# Nanobody changes against S-adenosylmethionine:tRNA-ribosyltransferase-isomerase

Target sequence, from Rhodanobacteraceae (possibly a single domain): MIRRADPPRQIPVFMVQLPDDELSDTIRACVLQMLGARGTGTTIDIHDAARSVALRIGCDWRDLMRPLRTVATTMIEAGILDATQGEAAVDIRHARGPVRLRLREAAPAWPD

Starting nanobody, numbered sequentially along the chain: QVQLVESGGGLVQAGGSLRLSCAASGSTSGILVHGWYRQAPGKQRELVATITSLGDLYYADSVKGRFTISRDNAKNTVYLQMNSLKPEDTAVYYCRHFVEYRRKVYWYWGQGTQVTVSS

Predicted structure:
Amino acid sequence: MIRRADPPRQIPVFMVQLPDDELSDTIRACVLQMLGARGTGTTIDIHDAARSVALRIGCDWRDLMRPLRTVATTMIEAGILDATQGEAAVDIRHARGPVRLRLREAAPAWPD
Amino acid sequence: QVQLVESGGGLVQAGGSLRLSCAASGSTSGILVHGWYRQAPGKQRELVATITSLGDLYYADSVKGRFTISRDNAKNTVYLQMNSLKPEDTAVYYCRHFVEYRRKVYWYWGQGTQVTVSS
């Protein structure tokens, strides 16, 4: 085991490190807002979701891909979302390449 | 549970204005997106405008620059200011709230308010 000397701690002024629970809540809300703000049956690219969250909290969207996949997985398990690559259902934690998300729960029936 | 009541519809001449209101009552926590939809006779219901709980806005191309969505959180009310109205804006306008509660999602709809724009 090689131990490096402790580097100076530098926290960029606008790089945000959220607690895991708060980050997960932010990701969930952002994904739901993106899907809910668009028409029925809309899908979003998971990278676009990551970029949207990154814009709000001030970080590199690539750093959000793993937390986003984790959060999306919990939402899929809860029956809220579907995830696909092409026509195939996918385990979003392990998928590589373009993944699309869609709300599983349909809007309520049209008002009578 | 959320109940939505729209008001402010009516008959107006082309070029005129109306302001629609959507009052929410009941358990109003967890609202993520406030939206206005419309349905003209013989057409599919279409999205008109949305505002998220974070303040992000969306407008359909057909209404952009003419309609403004806003909200008053103290009154649990969402507004649609409709300016420069055209006959093609004639429709029943529906308020919709998209809500997350206990890790489930819900869509609540109002009963609609008629807007008629005459030539």

All structures and outcomes here came from computational prediction, not from an assay.

## Round 1: threonine in place of Leu32, aspartate in place of Arg103

The binder's Leu32 (CDR1) lay against the target's Leu32, and its Arg103 (CDR3) sat near the like-charged target Arg28. The variant ranked far lower than the starting design and was dropped. It could not be placed reliably; lost hydrophobic contact may have outweighed any relief of repulsion.

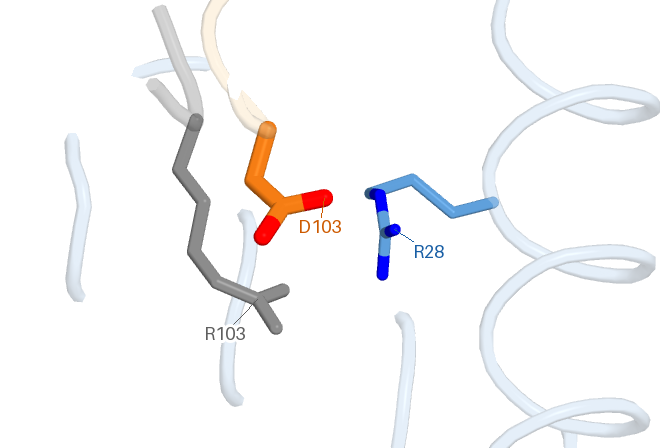
Aspartate (orange) in place of Arg103 (gray) near target Arg28 (blue), overlaid on the earlier pose. Here and below, any dashes link polar atoms that lie close in one sampled model; the discussion ignores those that don't recur across predictions.

## Round 2: arginine in place of Ser53

Ser53 (CDR2) hydrogen-bonded to target Gln33. Predicted binding was greatly reduced, and the serine stayed. No dependable pose emerged, perhaps because arginine was too long to reproduce that bond.

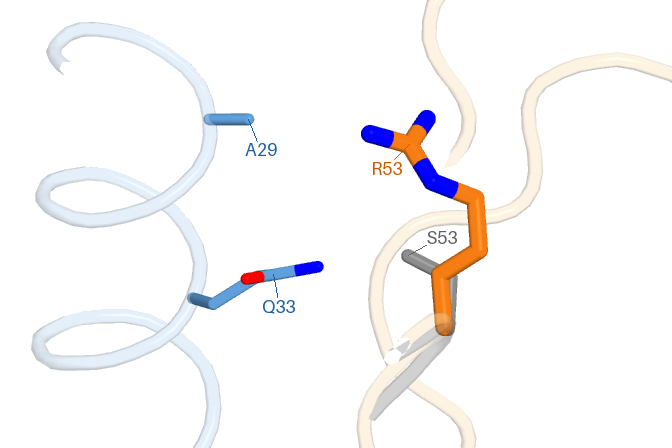
Arginine in place of Ser53 near target Ala29 and Gln33, overlaid on the earlier pose.

## Round 3: valine in place of Phe98

Phe98 (CDR3) rested on target Leu32, Gly36 and Leu103. This variant was predicted to bind worse and was discarded. Its placement was uncertain, but valine was plausibly too short to reach this hydrophobic patch.

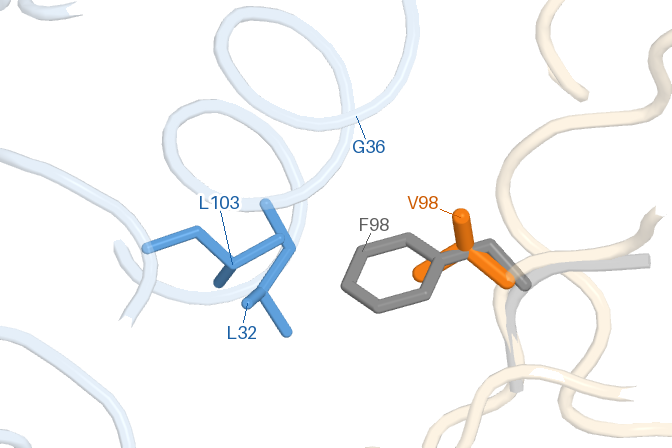
Valine in place of Phe98, with target Leu32, Gly36 and Leu103.

## Round 4: alanine in place of Phe98

The same phenylalanine was cut back to a methyl group. The design ranked far lower and was not kept. Again the pose was unreliable, and the steeper decline suggested a larger unfilled gap.

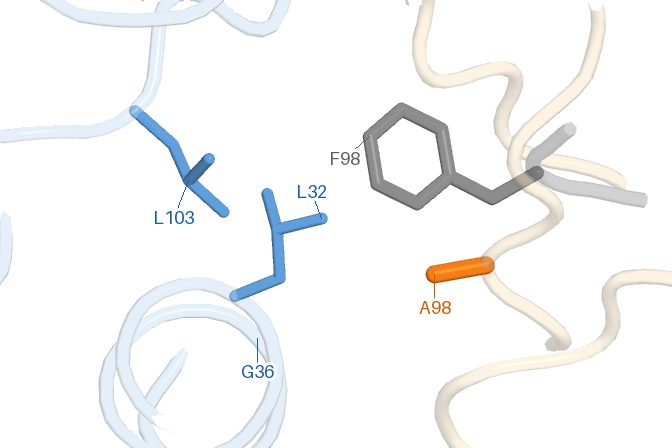
Alanine in place of Phe98, with target Leu32, Gly36 and Leu103.

## Round 5: lysine in place of Leu32, isoleucine in place of Thr50

Binder Leu32 touched target Leu32, while Thr50 (CDR2) contacted target Ala37 and hydrogen-bonded to its backbone. The pair was predicted to bind far worse and was rejected. No trustworthy pose was found. A charge on the hydrophobic patch, the missing hydroxyl, or both could have been responsible.

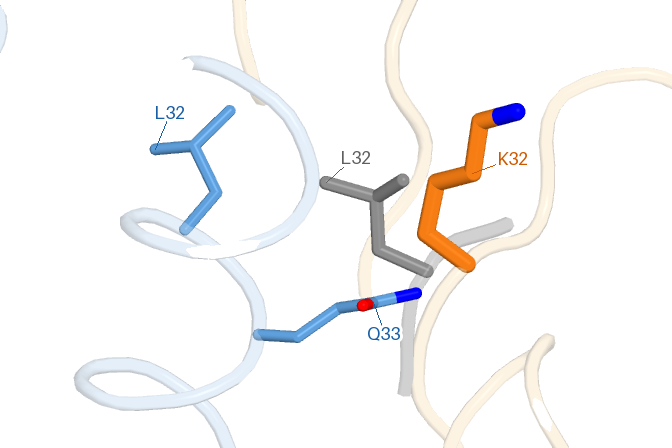
Lysine in place of binder Leu32 near target Leu32 and Gln33, overlaid on the earlier pose.

## Round 6: proline in place of Val33

Val33 (CDR1) nestled against target Gln33, Gly36 and Ala37. Predicted binding fell sharply, leaving the starting design as the running best. The complex could not be modelled with confidence; proline, which restricts the backbone and lacks an amide hydrogen, may have distorted the loop.

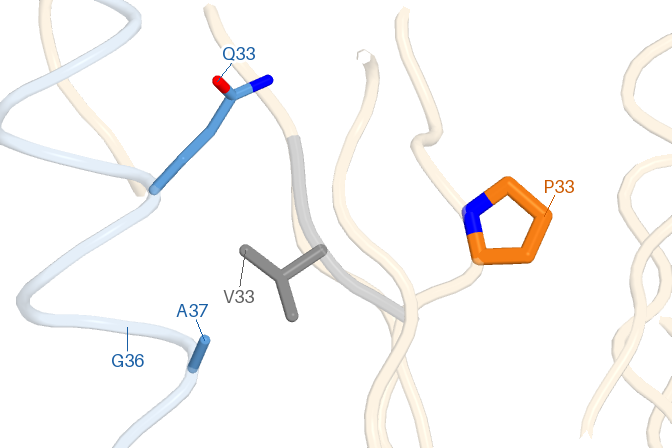
Proline in place of Val33 near target Gln33, Gly36 and Ala37, overlaid on the earlier pose.

## Round 7: leucine in place of Phe98

Phe98 still spanned target Leu32, Gly36 and Leu103. With leucine, predicted binding was improved, and this became the running best. Leu98 touched only target Leu32. Binder Trp107 gained target Gly36 but left Ala106 and Ala107, and binder Arg96 lost its hydrogen bond to the Gly36 backbone. Leucine probably retained the reach that valine and alanine lacked while fitting more easily than a ring.

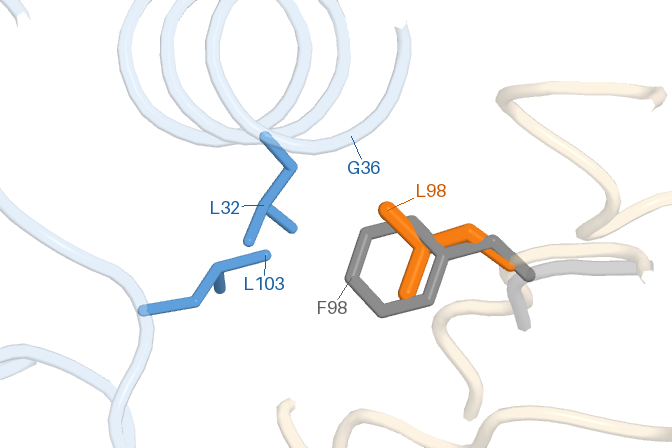
Leucine in place of Phe98, with target Leu32, Gly36 and Leu103.

## Round 8: asparagine in place of Thr52, leucine in place of Ser53

Both CDR2 residues met target Gln33, Thr52 by packing and Ser53 by a hydrogen bond. The variant ranked below the running best and was set aside. Asn52 bonded to the Gln33 backbone and touched target Ala37, while Leu53 merely leaned on Gln33. The pose shifted, separating binder Arg45 and Trp109 from target Trp110, and binder Tyr58 from target Arg38. These losses and the missing serine bond may have outweighed the gains.

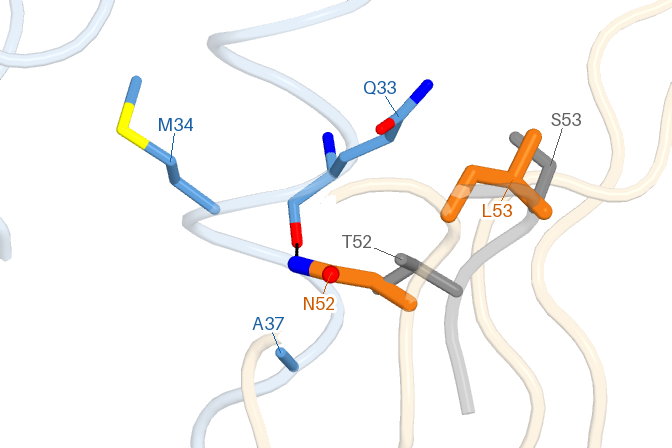
Asparagine in place of Thr52 and leucine in place of Ser53, with target Gln33, Met34 and Ala37.

## Round 9: threonine in place of Leu32, glutamate in place of Thr50, isoleucine in place of Leu54

Binder Leu32 contacted target Ala29 and Leu32, Thr50 bonded to the target's Ala37 backbone, and Leu54 (CDR2) lay along target Gln33 and Arg56. The combination was predicted to bind much worse, and none of it was retained. There was no credible pose, and no single change could be blamed, although glutamate cannot ordinarily donate threonine's hydrogen bond.

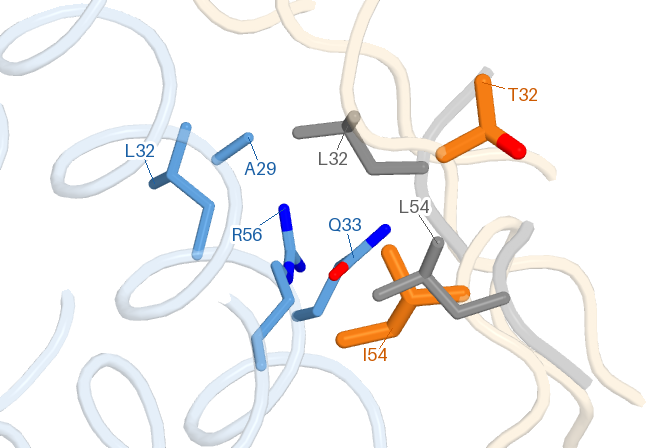
Isoleucine in place of Leu54 and threonine in place of binder Leu32 near target Ala29, Leu32, Gln33 and Arg56, overlaid on the earlier pose.

## Round 10: aspartate in place of Tyr58

Tyr58 (CDR2) lay against target Arg38. Predicted binding was reduced, so the running best stood. Asp58 only grazed target Ala37 and formed no salt bridge with Arg38. Despite its complementary charge, it was probably too short to replace the lost contact.

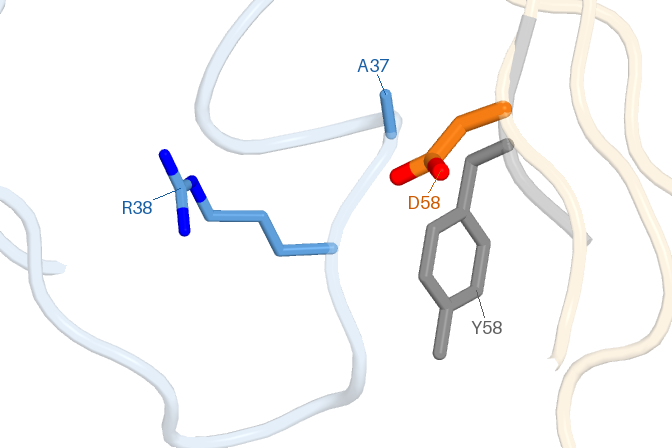
Aspartate in place of Tyr58, with target Ala37 and Arg38.

## Round 11: valine in place of Thr50

Thr50 both touched target Ala37 and bonded to its backbone. The valine variant ranked lower and was dropped. Val50 kept the packing but lost the hydrogen bond. Other contacts rearranged, with binder Asp56 gaining a salt bridge to target Arg56 and binder Tyr58 leaving target Arg38. Because valine and threonine are nearly identical in shape, the missing hydroxyl was the likeliest cause.

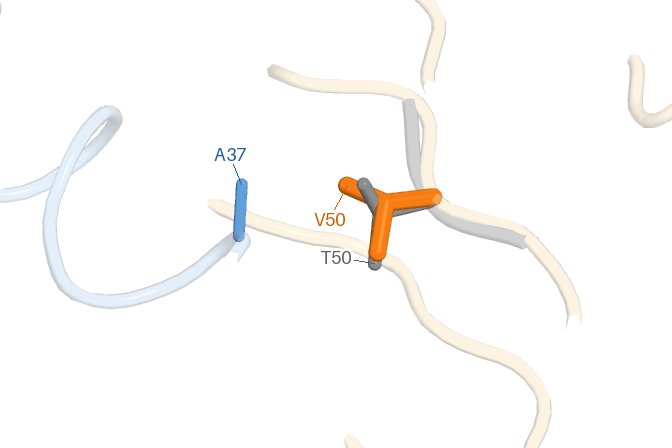
Valine in place of Thr50 beside target Ala37, with the old binder overlaid on the new pose.

## Round 12: lysine in place of Tyr58, serine in place of Arg96, leucine in place of Tyr108

Tyr58 contacted target Arg38. In CDR3, Arg96 just brushed target Thr40, and Tyr108 had no consistent partner. Together the changes were predicted to bind better and formed the new running best.

Lys58 sat near the like-charged Arg38, Ser96 made no lasting contact, and Leu108 met target Trp110. Binder Val2 also reached Trp110 as Arg45 left it, and framework Tyr37 gained a hydrogen bond to the target's Thr40 backbone. Binder Thr52 and Leu54 left target Gln33, which binder Leu32 now touched. Removing the bulky arginine may have made room near Thr40, but no change was tested alone.

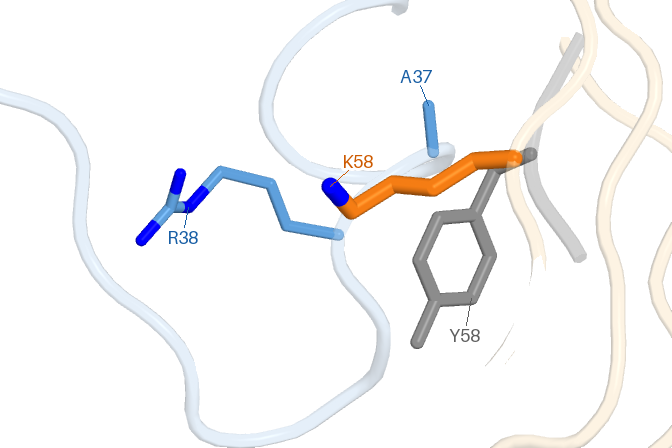
Lysine in place of Tyr58, with target Ala37 and Arg38.

## Round 13: histidine in place of Leu32, serine in place of Val105

Binder Leu32 touched target Leu32 and Gln33, and Val105 (CDR3) covered target Leu32 and Ile80. Predicted binding was heavily reduced, and both changes were discarded. His32 kept leucine's partners and added target Ala29, but Ser105 reached only Ile80, and binder Leu47 lost target Arg38. More polar side chains probably suited the surface around target Leu32 poorly.

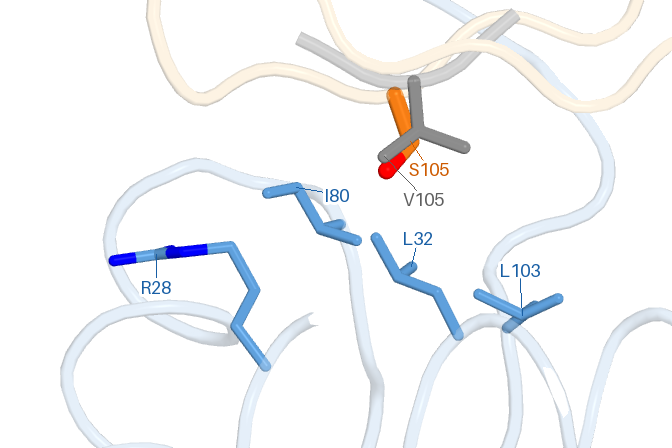
Serine in place of Val105, with target Arg28, Leu32, Ile80 and Leu103.

## Round 14: aspartate in place of Tyr106, isoleucine in place of Leu108

Tyr106 (CDR3) lay along the target loop from Pro108 to Pro111, and Leu108 touched target Trp110. The result ranked lower, and the running best was kept. Neither new residue held a stable contact. Framework Gln39 and Arg45 met Trp110 instead, apparently without making up for the lost nonpolar packing.

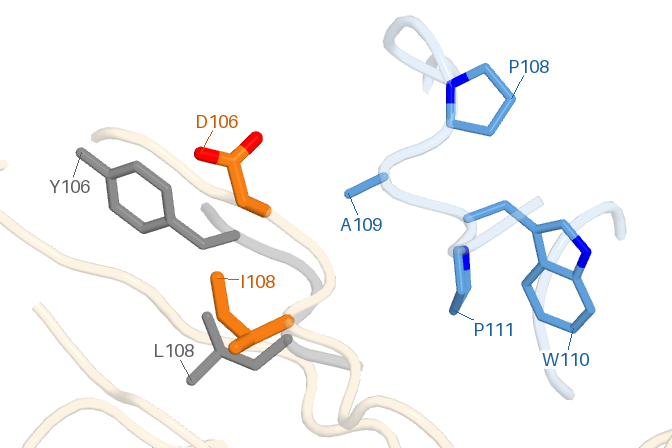
Aspartate in place of Tyr106 and isoleucine in place of Leu108, with target Pro108, Ala109, Trp110 and Pro111.

## Round 15: aspartate in place of Leu54, aspartate in place of Glu100

Leu54 only skimmed target Gln33 and Arg56, while Glu100 (CDR3) touched target Arg28 and formed a salt bridge with it. Predicted binding was improved, and both changes were carried forward. Asp54 made a salt bridge with Arg56, and Asp100 kept the bridge to Arg28 while touching target Leu32. Binder Val2, Val99 and Tyr101 lost target Trp110. The added charge pair was a plausible source of the gain, though the two changes were not separated.

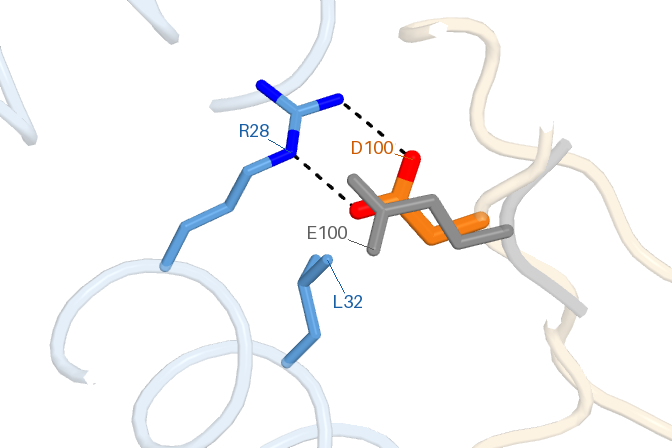
Aspartate in place of Glu100, with target Arg28 and Leu32.

## Round 16: arginine in place of Lys104

Lys104 (CDR3) made only glancing contact with target Arg28. Predicted binding was essentially unchanged, and the lysine was retained. Arg104 was equally peripheral, which probably explained why the conservative swap mattered little.

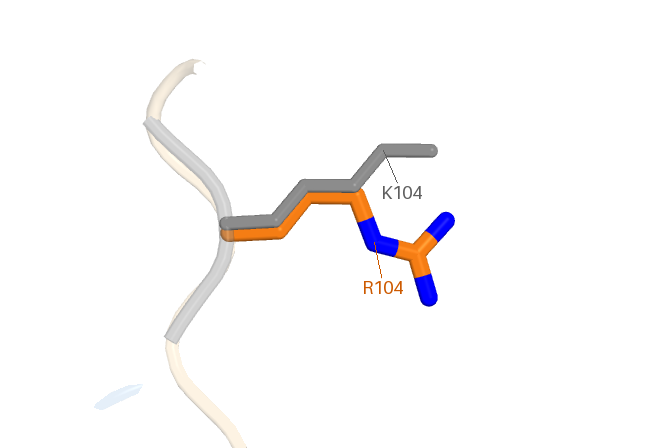
Arginine in place of Lys104, with no target residue close enough to be drawn.

## The final design and what the target wants

The best design, from round 15, ranked far higher than the start and had a confidently predicted interface. It carried Asp54, Lys58, Ser96, Leu98, Asp100 and Leu108.

Final sequence: QVQLVESGGGLVQAGGSLRLSCAASGSTSGILVHGWYRQAPGKQRELVATITSDGDLKYADSVKGRFTISRDNAKNTVYLQMNSLKPEDTAVYYCSHLVDYRRKVYWLWGQGTQVTVSS

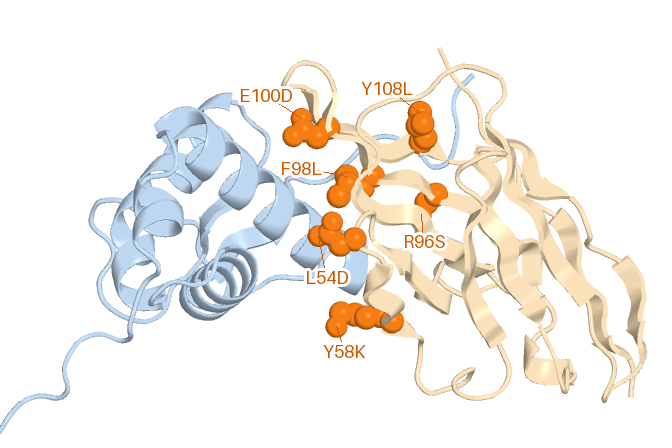
The final complex, with the target pale blue, the binder pale orange and the changed side chains as orange spheres.

The predictions favored hydrophobic cover for target Leu32, Ile80 and Leu103, supplied by binder Leu32, Leu98, Val105 and Trp107. At position 98, leucine did best, followed by phenylalanine, valine and alanine. Every variant with a more polar residue at binder position 32 or 105 ranked far lower, though always alongside other changes.

Around this patch, the predictions favored small hydroxyl side chains, with binder Thr50 bonding to the target's Ala37 backbone and Ser53 to target Gln33. Binder Val33 packed beside them, and Tyr37 bonded to the target's Thr40 backbone. At the edges, the favored design paired binder Asp54 and Asp100 with target Arg56 and Arg28, and binder Arg103 with target Asp25.

The predictions argued against proline at binder position 33, losing the hydroxyl at 50, bulky residues at 53, short ones at 98 and, less certainly, aspartate at 106. Charge complementarity alone was not enough, since aspartate at 58 formed no bridge to target Arg38 and ranked lower.